Changes to a minibinder against a bacterial alpha/beta hydrolase

The target is an alpha/beta hydrolase from Pseudomonadota.

Target sequence: MSSAVALRVPFEGRELHADTLSGDSPLHLFGIHGGGASNRSVWDGLRQSLRQRGVGSTALDCVGHGQTGGVFADSSLHGRSRQARSVIAHAGVRPTALAGISMGAYNALRLSEELDVQALILIVPGIYTPEAHEVPFGPDFSAIIRRPRSWVDSDAWEILGRFRGRLLVIAGEQDSVIPLEIPERLHAAATRASRRELLVVPGAGHSGLLPVLLDNPAWHASLLECVGLQD

Starting binder: MTREEAEALLDEMDDDEAEQFYQLLFMPYDLEKALRAMAPLVRRIYDRLRRRLDEATLFRIFSRYMAERQAEQARRRGRRR

Folding the sequences together gives this model.
């Protein structure tokens, strides 16, 4: 059960910590955690469920998080995408699904243009104006995203408008960080997706959605089906 | 306010509260709405810190505080590896 292959990925003078769980399926999930006090362990429940079904996965600790350490302010939205890309390349994996939480959902969404993925799972997704992409996390970044409806000119809408795979967007009904309009617009934008689903979890806030999803048989099934598992 | 004094306030929060504080500083599009939704202790600590620290100083102090906190937690989990 703990047959993870630990990875230490050189990245701009530091080491990113990550791990890969191998499977015997061509399906492979790559997970990107959110901001805050998060790390790759947020994926543990989903990764165990996938592993039990022969599906491998890879997840990283971004700069400022988990075992990678460092300072969050040394990174940015663009930096997190570069970190994920470096881990994918180093691990030698070909993800078929990308999953992200909060700002990690934005990283997953943008990476889907570079990767030929079959699925996107976006959990309490943060979506951002291009102006914020390279601004280091901190007061300048926050000032940009706090502008009224700053996210409206995001590239996310066009990216999802071109996306042809399976899309699952998950929102917390009472999320005080991400307005419900954002997950709704992401779902609406994906007009070419082979499948698209929006789940609004009753009573849920910004944190702790994955355990709730995994404990509900129907929502658990939605996650597995999005990844590409039937039934 | 010194860094040590600020960190003493941050230490009053449990892990869930520290997560809310982190989200408050970096994530919301609407800070006022986010503040109203936070635990009472998180709101009080945020208000106390902002009365004494500008936002840039608070971001720097908290970022380093959380990086050290997360690194310590990761060392405990990875201690035998």
């Amino acid at each position: 059960m703990s047959s993870a292959v630990a990875l230490r990925v050189p990245f701009e003078g530091r080491e990113l910590h990550a791990d890969t769980l191998s499977g015997d399926s061509p399906l492979h999930l790559f997970g990107i955690h959110g901001g805050g006090a998060s790390n790759r362990s947020v994926w543990d429940g989903l990764r165990q469920s996938l592993r039990q079904r022969g599906v491998g996965s890879t997840a990283l600790d971004c700069v400022g998080h988990g075992q990678t350490g460092g300072v969050f302010a040394d990174s940015s939205l663009h930096g997190r995408s570069r970190q994920a890309r470096s881990v994918i390349a180093h691990a030698g994996v070909r993800p078929t699904a990308l999953a992200g939480i909060s700002m990690g959902a934005y990283n997953a969404l943008r990476l889907s243009e570079e990767l030929d993925v079959q699925a996107l799972i976006l959990i309490v997704p943060g979506i951002y104006t291009p102006e914020a992409h390279e601004v280091p996390f901190g007061p300048d970044f926050s000032a940009i995203i706090r502008r009224p409806r700053s996210w409206v000119d995001s590239d996310a809408w066009e990216i999802l408008g071109r996306f042809r795979g399976r899309l699952l967007v998950i929102a917390g009904e009472q999320d005080s960080v991400i307005p419900l309009e954002i997950p709704e617009r992401l779902h609406a934008a994906a007009t070419r997706a082979s499948r698209r689903e929006l789940l609004v979890v009753p009573g849920a806030g910004h944190s702790g959605l994955l355990p709730v999803l995994l404990d509900n048989p129907a929502w658990h099934a939605s996650l597995l089906e999005c990844v590409g598992l039937q039934d | 306010m010194t860094r040590e004094e600020a960190e003493a306030l941050l230490d009053e929060m449990d892990d869930d509260e520290a997560e809310q504080f982190y989200q408050l500083l970096f994530m919301p599009y609407d800070l006022e709405k986010a503040l109203r939704a936070m635990a009472p202790l998180v709101r009080r600590i945020y208000d106390r810190l902002r009365r004494r620290l500008d936002e840039a100083t608070l971001f720097r102090i908290f970022s380093r505080y959380m990086a050290e906190r997360q690194a310590e937690q990761a060392r405990r989990r990875g201690r035998r590896r």

All structures and binding effects described here are computed predictions, not experimental measurements.

What does Tyr29→Pro do in a loop of the binder?

Prediction: Affinity is predicted to decrease sharply relative to the reference, the best design so far and here the starting binder. Tyr29 hydrogen bonds to the backbone of the target's Ile127 and lies against Ile145, Trp151, Ile178, Pro179 and Ile182. Proline only grazes target Ile145 and Arg146, so the likely cost is a vacated hydrophobic pocket and a lost bond. The change is dropped.

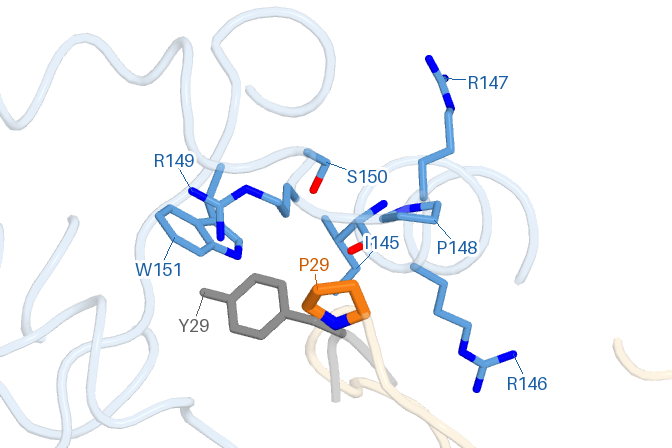
Tyr29→Pro near target Ile145, Arg146 and Trp151, with the old side chain in gray, the new one in orange and target residues in blue. In every panel, a dashed line is a polar contact in that particular model; the text counts only contacts that most of the models share.

How does Ala74→Arg in the binder's fifth helix fare?

Prediction: The variant is level with the reference by the score. Alanine only brushes the target's Gln67, while the longer arginine hydrogen bonds to the backbone of Gly66. The added bond brings no clear gain, and Ala74 stays.

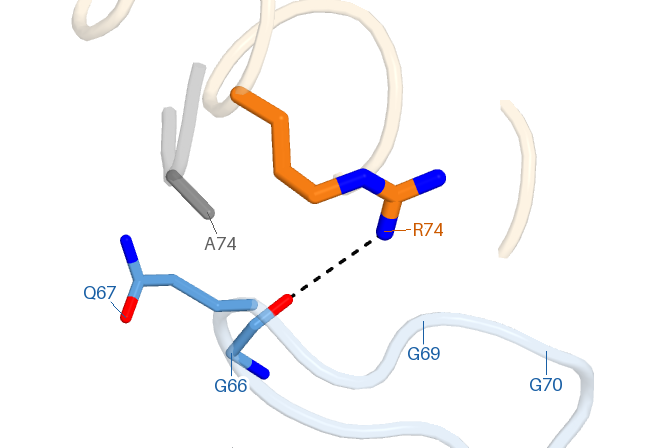
Ala74→Arg beside target Gly66 and Gln67.

What happens with Tyr29→Ile in the binder loop?

Prediction: This change is predicted to impair binding and is set aside. Isoleucine rests against the target's Val177, giving up tyrosine's pocket contacts and its bond to Ile127. Hydrophobic character alone appears insufficient here.

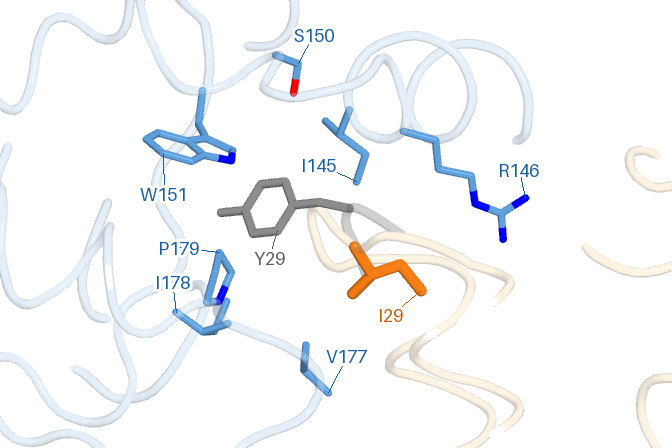
Tyr29→Ile with target Ile145, Trp151, Val177 and Ile178.

What about Ala34→Ser in the binder's third helix?

Prediction: Predicted affinity is essentially unchanged. Serine turns a faint contact with the target's Ser176 into a hydrogen bond to its backbone, while binder Leu31 loses its packing against target Arg146. The two effects may offset each other, and the reference stands.

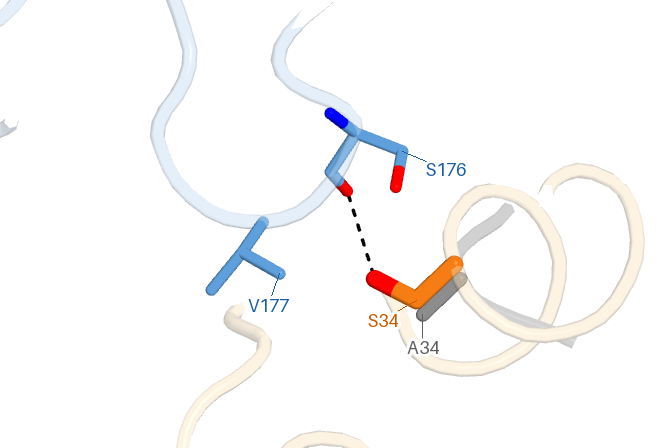
Ala34→Ser next to target Ser176 and Val177.

How does Ala67→Gln affect the binder's fifth helix?

Prediction: The variant comes out even and is not kept. Alanine skims the target's Gly70 and Val71, and glutamine extends this to Gly69 without making a firm contact. Binder Glu19 also stops packing against target Ala37.

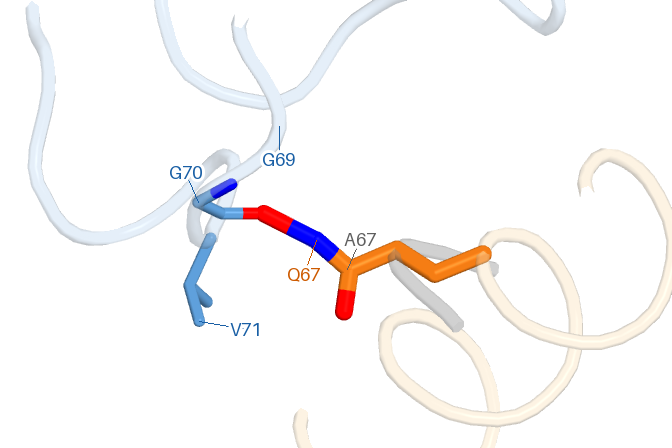
Ala67→Gln alongside target Gly69, Gly70 and Val71.

What follows from Phe26→Val in the binder's second helix?

Prediction: Binding is predicted to stay about the same. Phenylalanine lies against the target's Phe72 and Gly138. Valine keeps Phe72, picks up Phe141 and hydrogen bonds through its backbone to Ser142. A smaller hydrophobic residue seems to be tolerated, though Phe26 is retained.

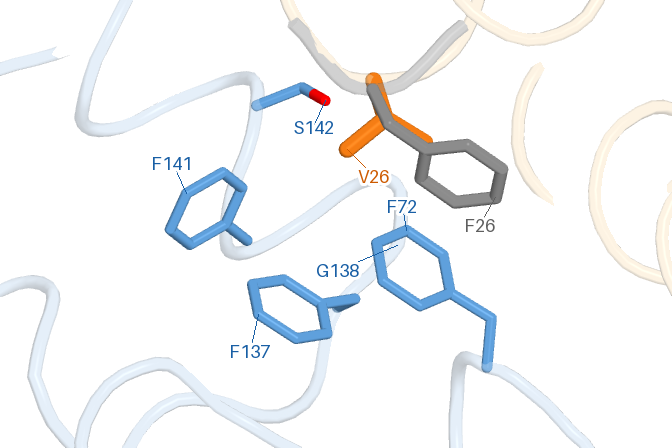
Phe26→Val among target Phe72, Gly138, Phe141 and Ser142.

What is the effect of Ala71→Ser in the binder's fifth helix?

Prediction: The variant ties with the reference. Alanine has only a glancing contact with the target's Gly66, and serine finds no lasting partner. This position seems to contribute little, and alanine remains.

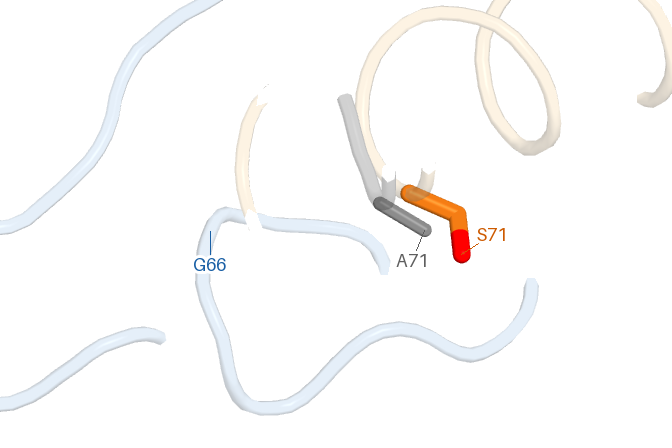
Ala71→Ser near target Gly66.

How does Tyr22→His in the binder's second helix compare?

Prediction: This change is predicted to improve binding, and the variant becomes the reference. Tyrosine packs against the target's Gly36, Ala37 and Phe72. Histidine keeps Gly36 and Phe72 and adds a hydrogen bond to the backbone of Gly35. Glycines leave the main chain exposed, which may suit a compact polar ring. Elsewhere, binder Pro28 settles against target Val177, while binder Glu19 loses its contact with Gly36 and its bond to Ala37.

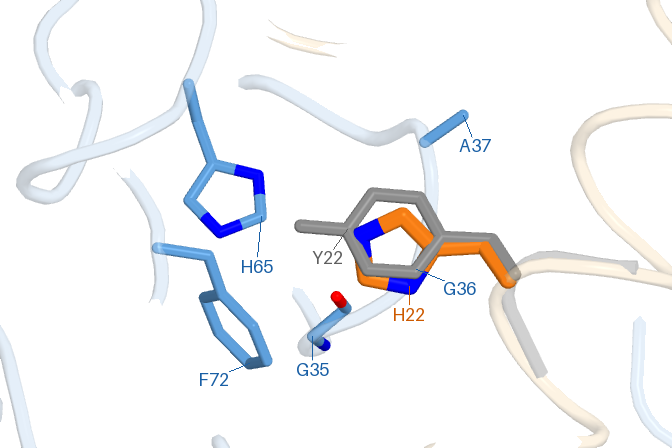
Tyr22→His with target Gly35, Gly36, Ala37 and Phe72.

What does Arg60→Ile do in the binder's fifth helix?

Prediction: The variant comes out far behind and is discarded. Neither side chain touches the target steadily, so direct contacts do not explain this. Binder His22 loses its bond to target Gly35 and its packing on Phe72, and binder Phe26 leaves target Phe137. Arg60 may help maintain the binder's shape or placement.

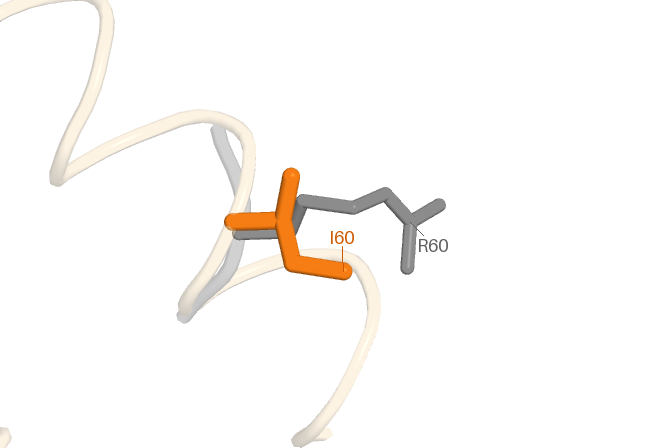
Arg60→Ile, with no target residue close enough to be drawn.

What comes of Ala34→Thr in the binder's third helix?

Prediction: Predicted affinity holds about steady, so alanine stays. Like serine, threonine replaces a faint contact with a hydrogen bond to the backbone of the target's Ser176. Again a contact disappears elsewhere, this time between binder Pro28 and target Val177.

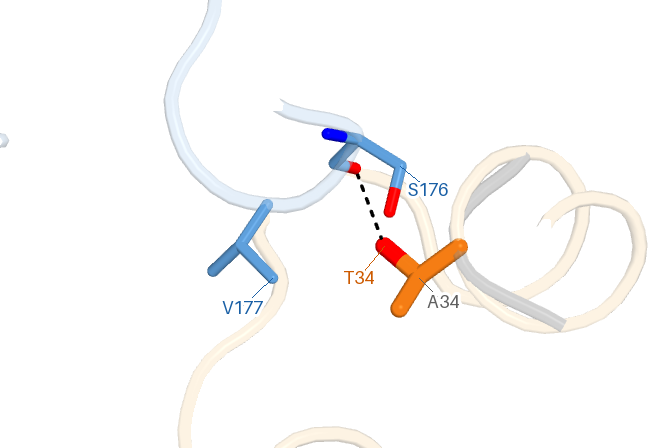
Ala34→Thr next to target Ser176 and Val177.

How does the binder respond to Phe59→Leu in its fifth helix?

Prediction: The change is predicted to diminish binding greatly and is not carried forward. Phenylalanine covers the target's Gly138, Pro139 and Ser142, whereas leucine reaches only Gly138. Binder Phe26 and Pro28 also lose their packing on target Phe137 and Val177. New hydrogen bonds to target Ala37 and Arg146 do not compensate, suggesting that this surface needs the broad face of the ring.

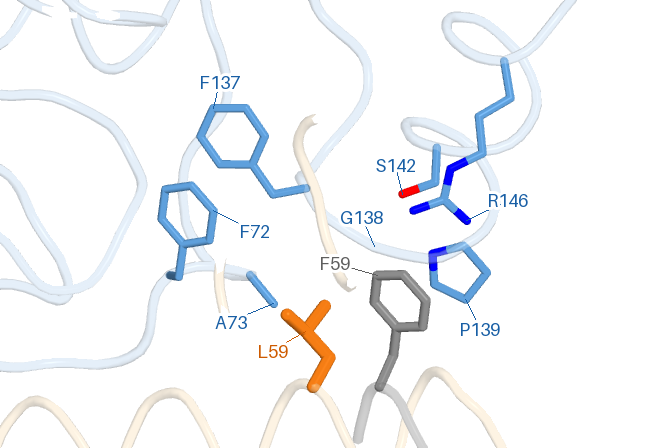
Phe59→Leu facing target Gly138, Pro139 and Ser142.

Where does Tyr29→Val leave the binder?

Prediction: The variant is far inferior by the score, and tyrosine stays. Valine still touches the target's Trp151 and Pro179 but loses Ile145, Ile178, Ile182 and the bond to Ile127. It is probably too short to fill the pocket, and it has no hydroxyl to offer.

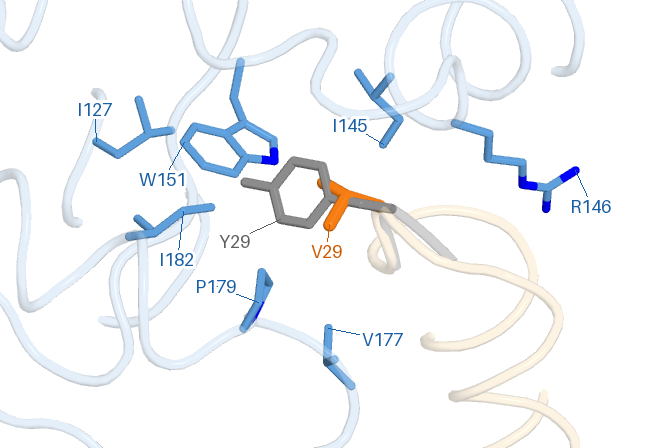
Tyr29→Val with target Ile127, Ile145, Trp151, Pro179 and Ile182.

What does Ala74→Arg do in the binder that carries His22?

Prediction: Predicted affinity increases, making this variant the reference. Alanine has no steady contact here, while arginine hydrogen bonds to the backbone of the target's Gly66 and lies along Gly66 and Gln67. Binder Glu19 regains its bond to target Ala37, although binder His22 and Gln70 lose theirs to Gly35 and Gly66. The same change was neutral with Tyr22, so its value may depend on how the rest of the binder sits.

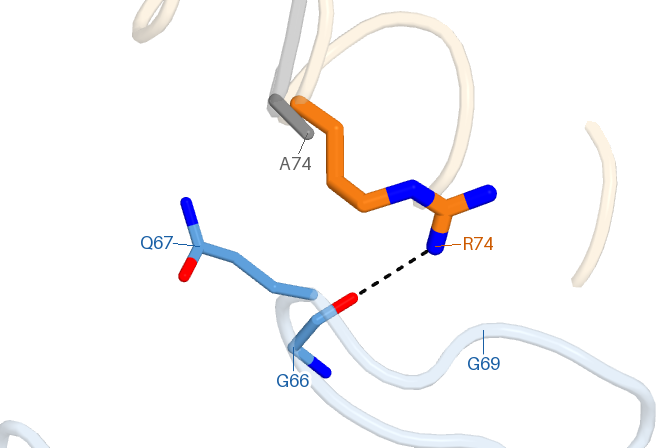
Ala74→Arg beside target Gly66, Gln67 and Gly69.

How does Tyr29→Trp in the binder loop turn out?

Prediction: The change is predicted to impair binding severely and is dropped. Tryptophan packs widely, against the target's Gly126, Tyr128, Ile145, Trp151, Ile178 and Pro179, but loses Ile182 and the bond to Ile127. Every replacement tried here lacks that bond and falls behind, which suggests that the pocket favors tyrosine's particular shape and hydroxyl over sheer bulk.

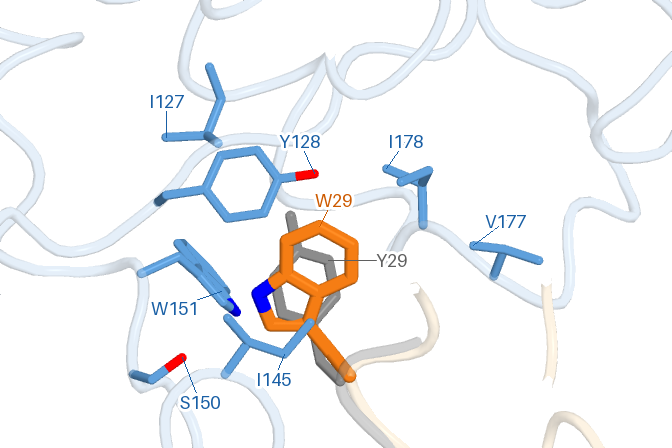
Tyr29→Trp among target Ile127, Tyr128, Ile145, Trp151 and Ile178.

What is the result of Glu19→Asp in the binder's second helix?

Prediction: This variant comes out ahead and becomes the reference. Both acids hydrogen bond to the backbone of the target's Ala37, but packing moves from Gly36 to Ala37. The contacts differ too little to explain the gain firmly. The shorter side chain may hold the bond at a smaller cost in flexibility.

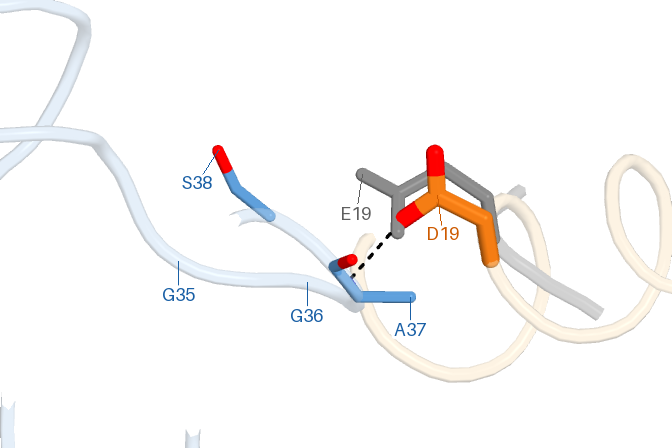
Glu19→Asp near target Gly36 and Ala37.

What happens with Met27→Leu in the binder loop?

Prediction: Binding is predicted to be much the same, and Met27 is retained. Methionine nestles against the target's Gly35, Phe72 and Met103. Branched leucine makes only light contacts, with Gly35, Ser102, Met103, Ile145, Val177 and His206, so a snug fit here seems dispensable.

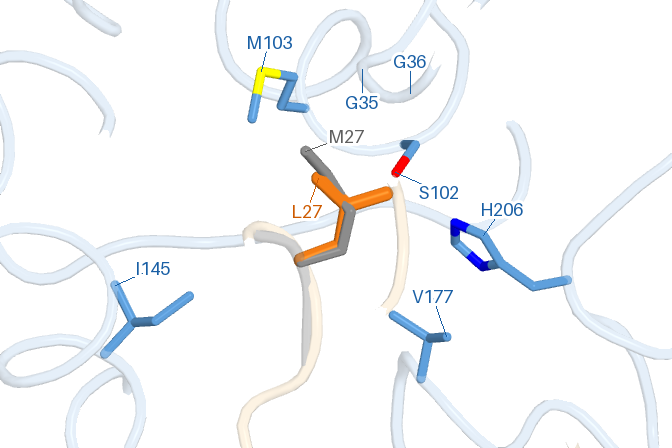
Met27→Leu with target Gly35, Ser102, Met103 and His206.

How does Ala34→Met in the binder's third helix fare?

Prediction: The variant is on a par with the reference and is not adopted. Methionine exchanges a faint contact with the target's Ser176 for packing against Val177. Nearby contacts reshuffle, with binder Gln23 losing its bond to target Ser207 while gaining packing on Val177 and His206. None of the polar or hydrophobic residues tried at position 34 offers a net advantage.

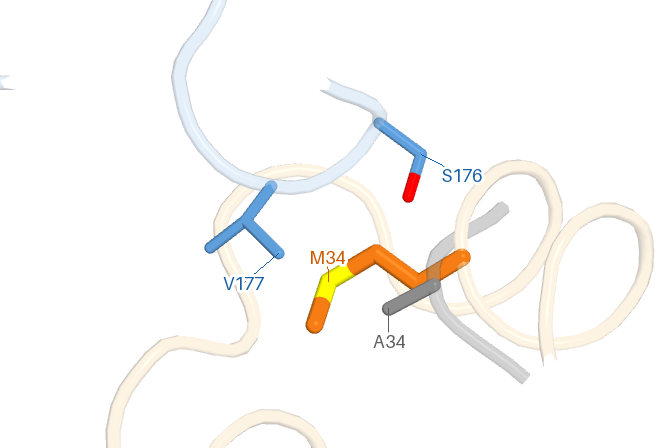
Ala34→Met next to target Ser176 and Val177.

The best design overall combines Tyr22→His, Ala74→Arg and Glu19→Asp. It comes out far ahead of the starting binder in the prediction, with a confidently modelled interface.

Final binder: MTREEAEALLDEMDDDEADQFHQLLFMPYDLEKALRAMAPLVRRIYDRLRRRLDEATLFRIFSRYMAERQAEQRRRRGRRR

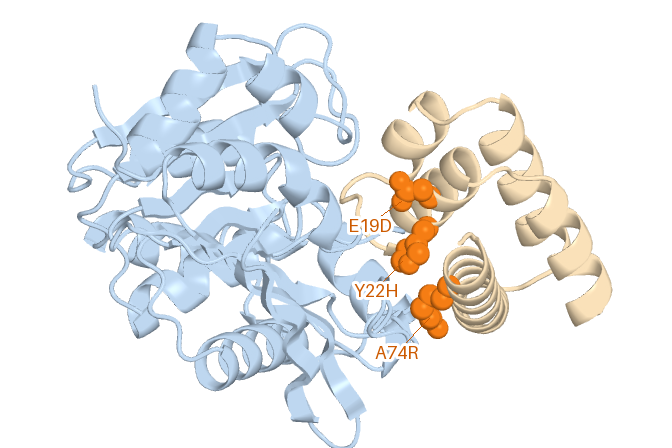
The whole final complex, with the target in pale blue, the binder in pale orange and the side chains that differ from the start as orange spheres.

What does this target want from a binder?

The predictions favor two aromatic anchors. Binder Tyr29 fills the pocket around target Trp151 and bonds to the backbone of Ile127, while binder Phe59 covers target Gly138, Pro139 and Ser142. Along the target's glycine-rich loops, they favor polar side chains that reach the backbone: in the final model, binder Asp19 bonds to Ala37, His22 to Gly36 and Arg74 to Gly66. Binder Glu55 forms a salt bridge with target Arg146, and binder Gln23 bonds to target Ser207, though neither position was varied.

Binder positions 26 and 27 tolerate the other hydrophobic residues tried, and changes at 34, 67 and 71 make little difference. The predictions argue against replacing Tyr29, shrinking Phe59 or putting isoleucine in place of Arg60, even though that residue has no steady contact with the target.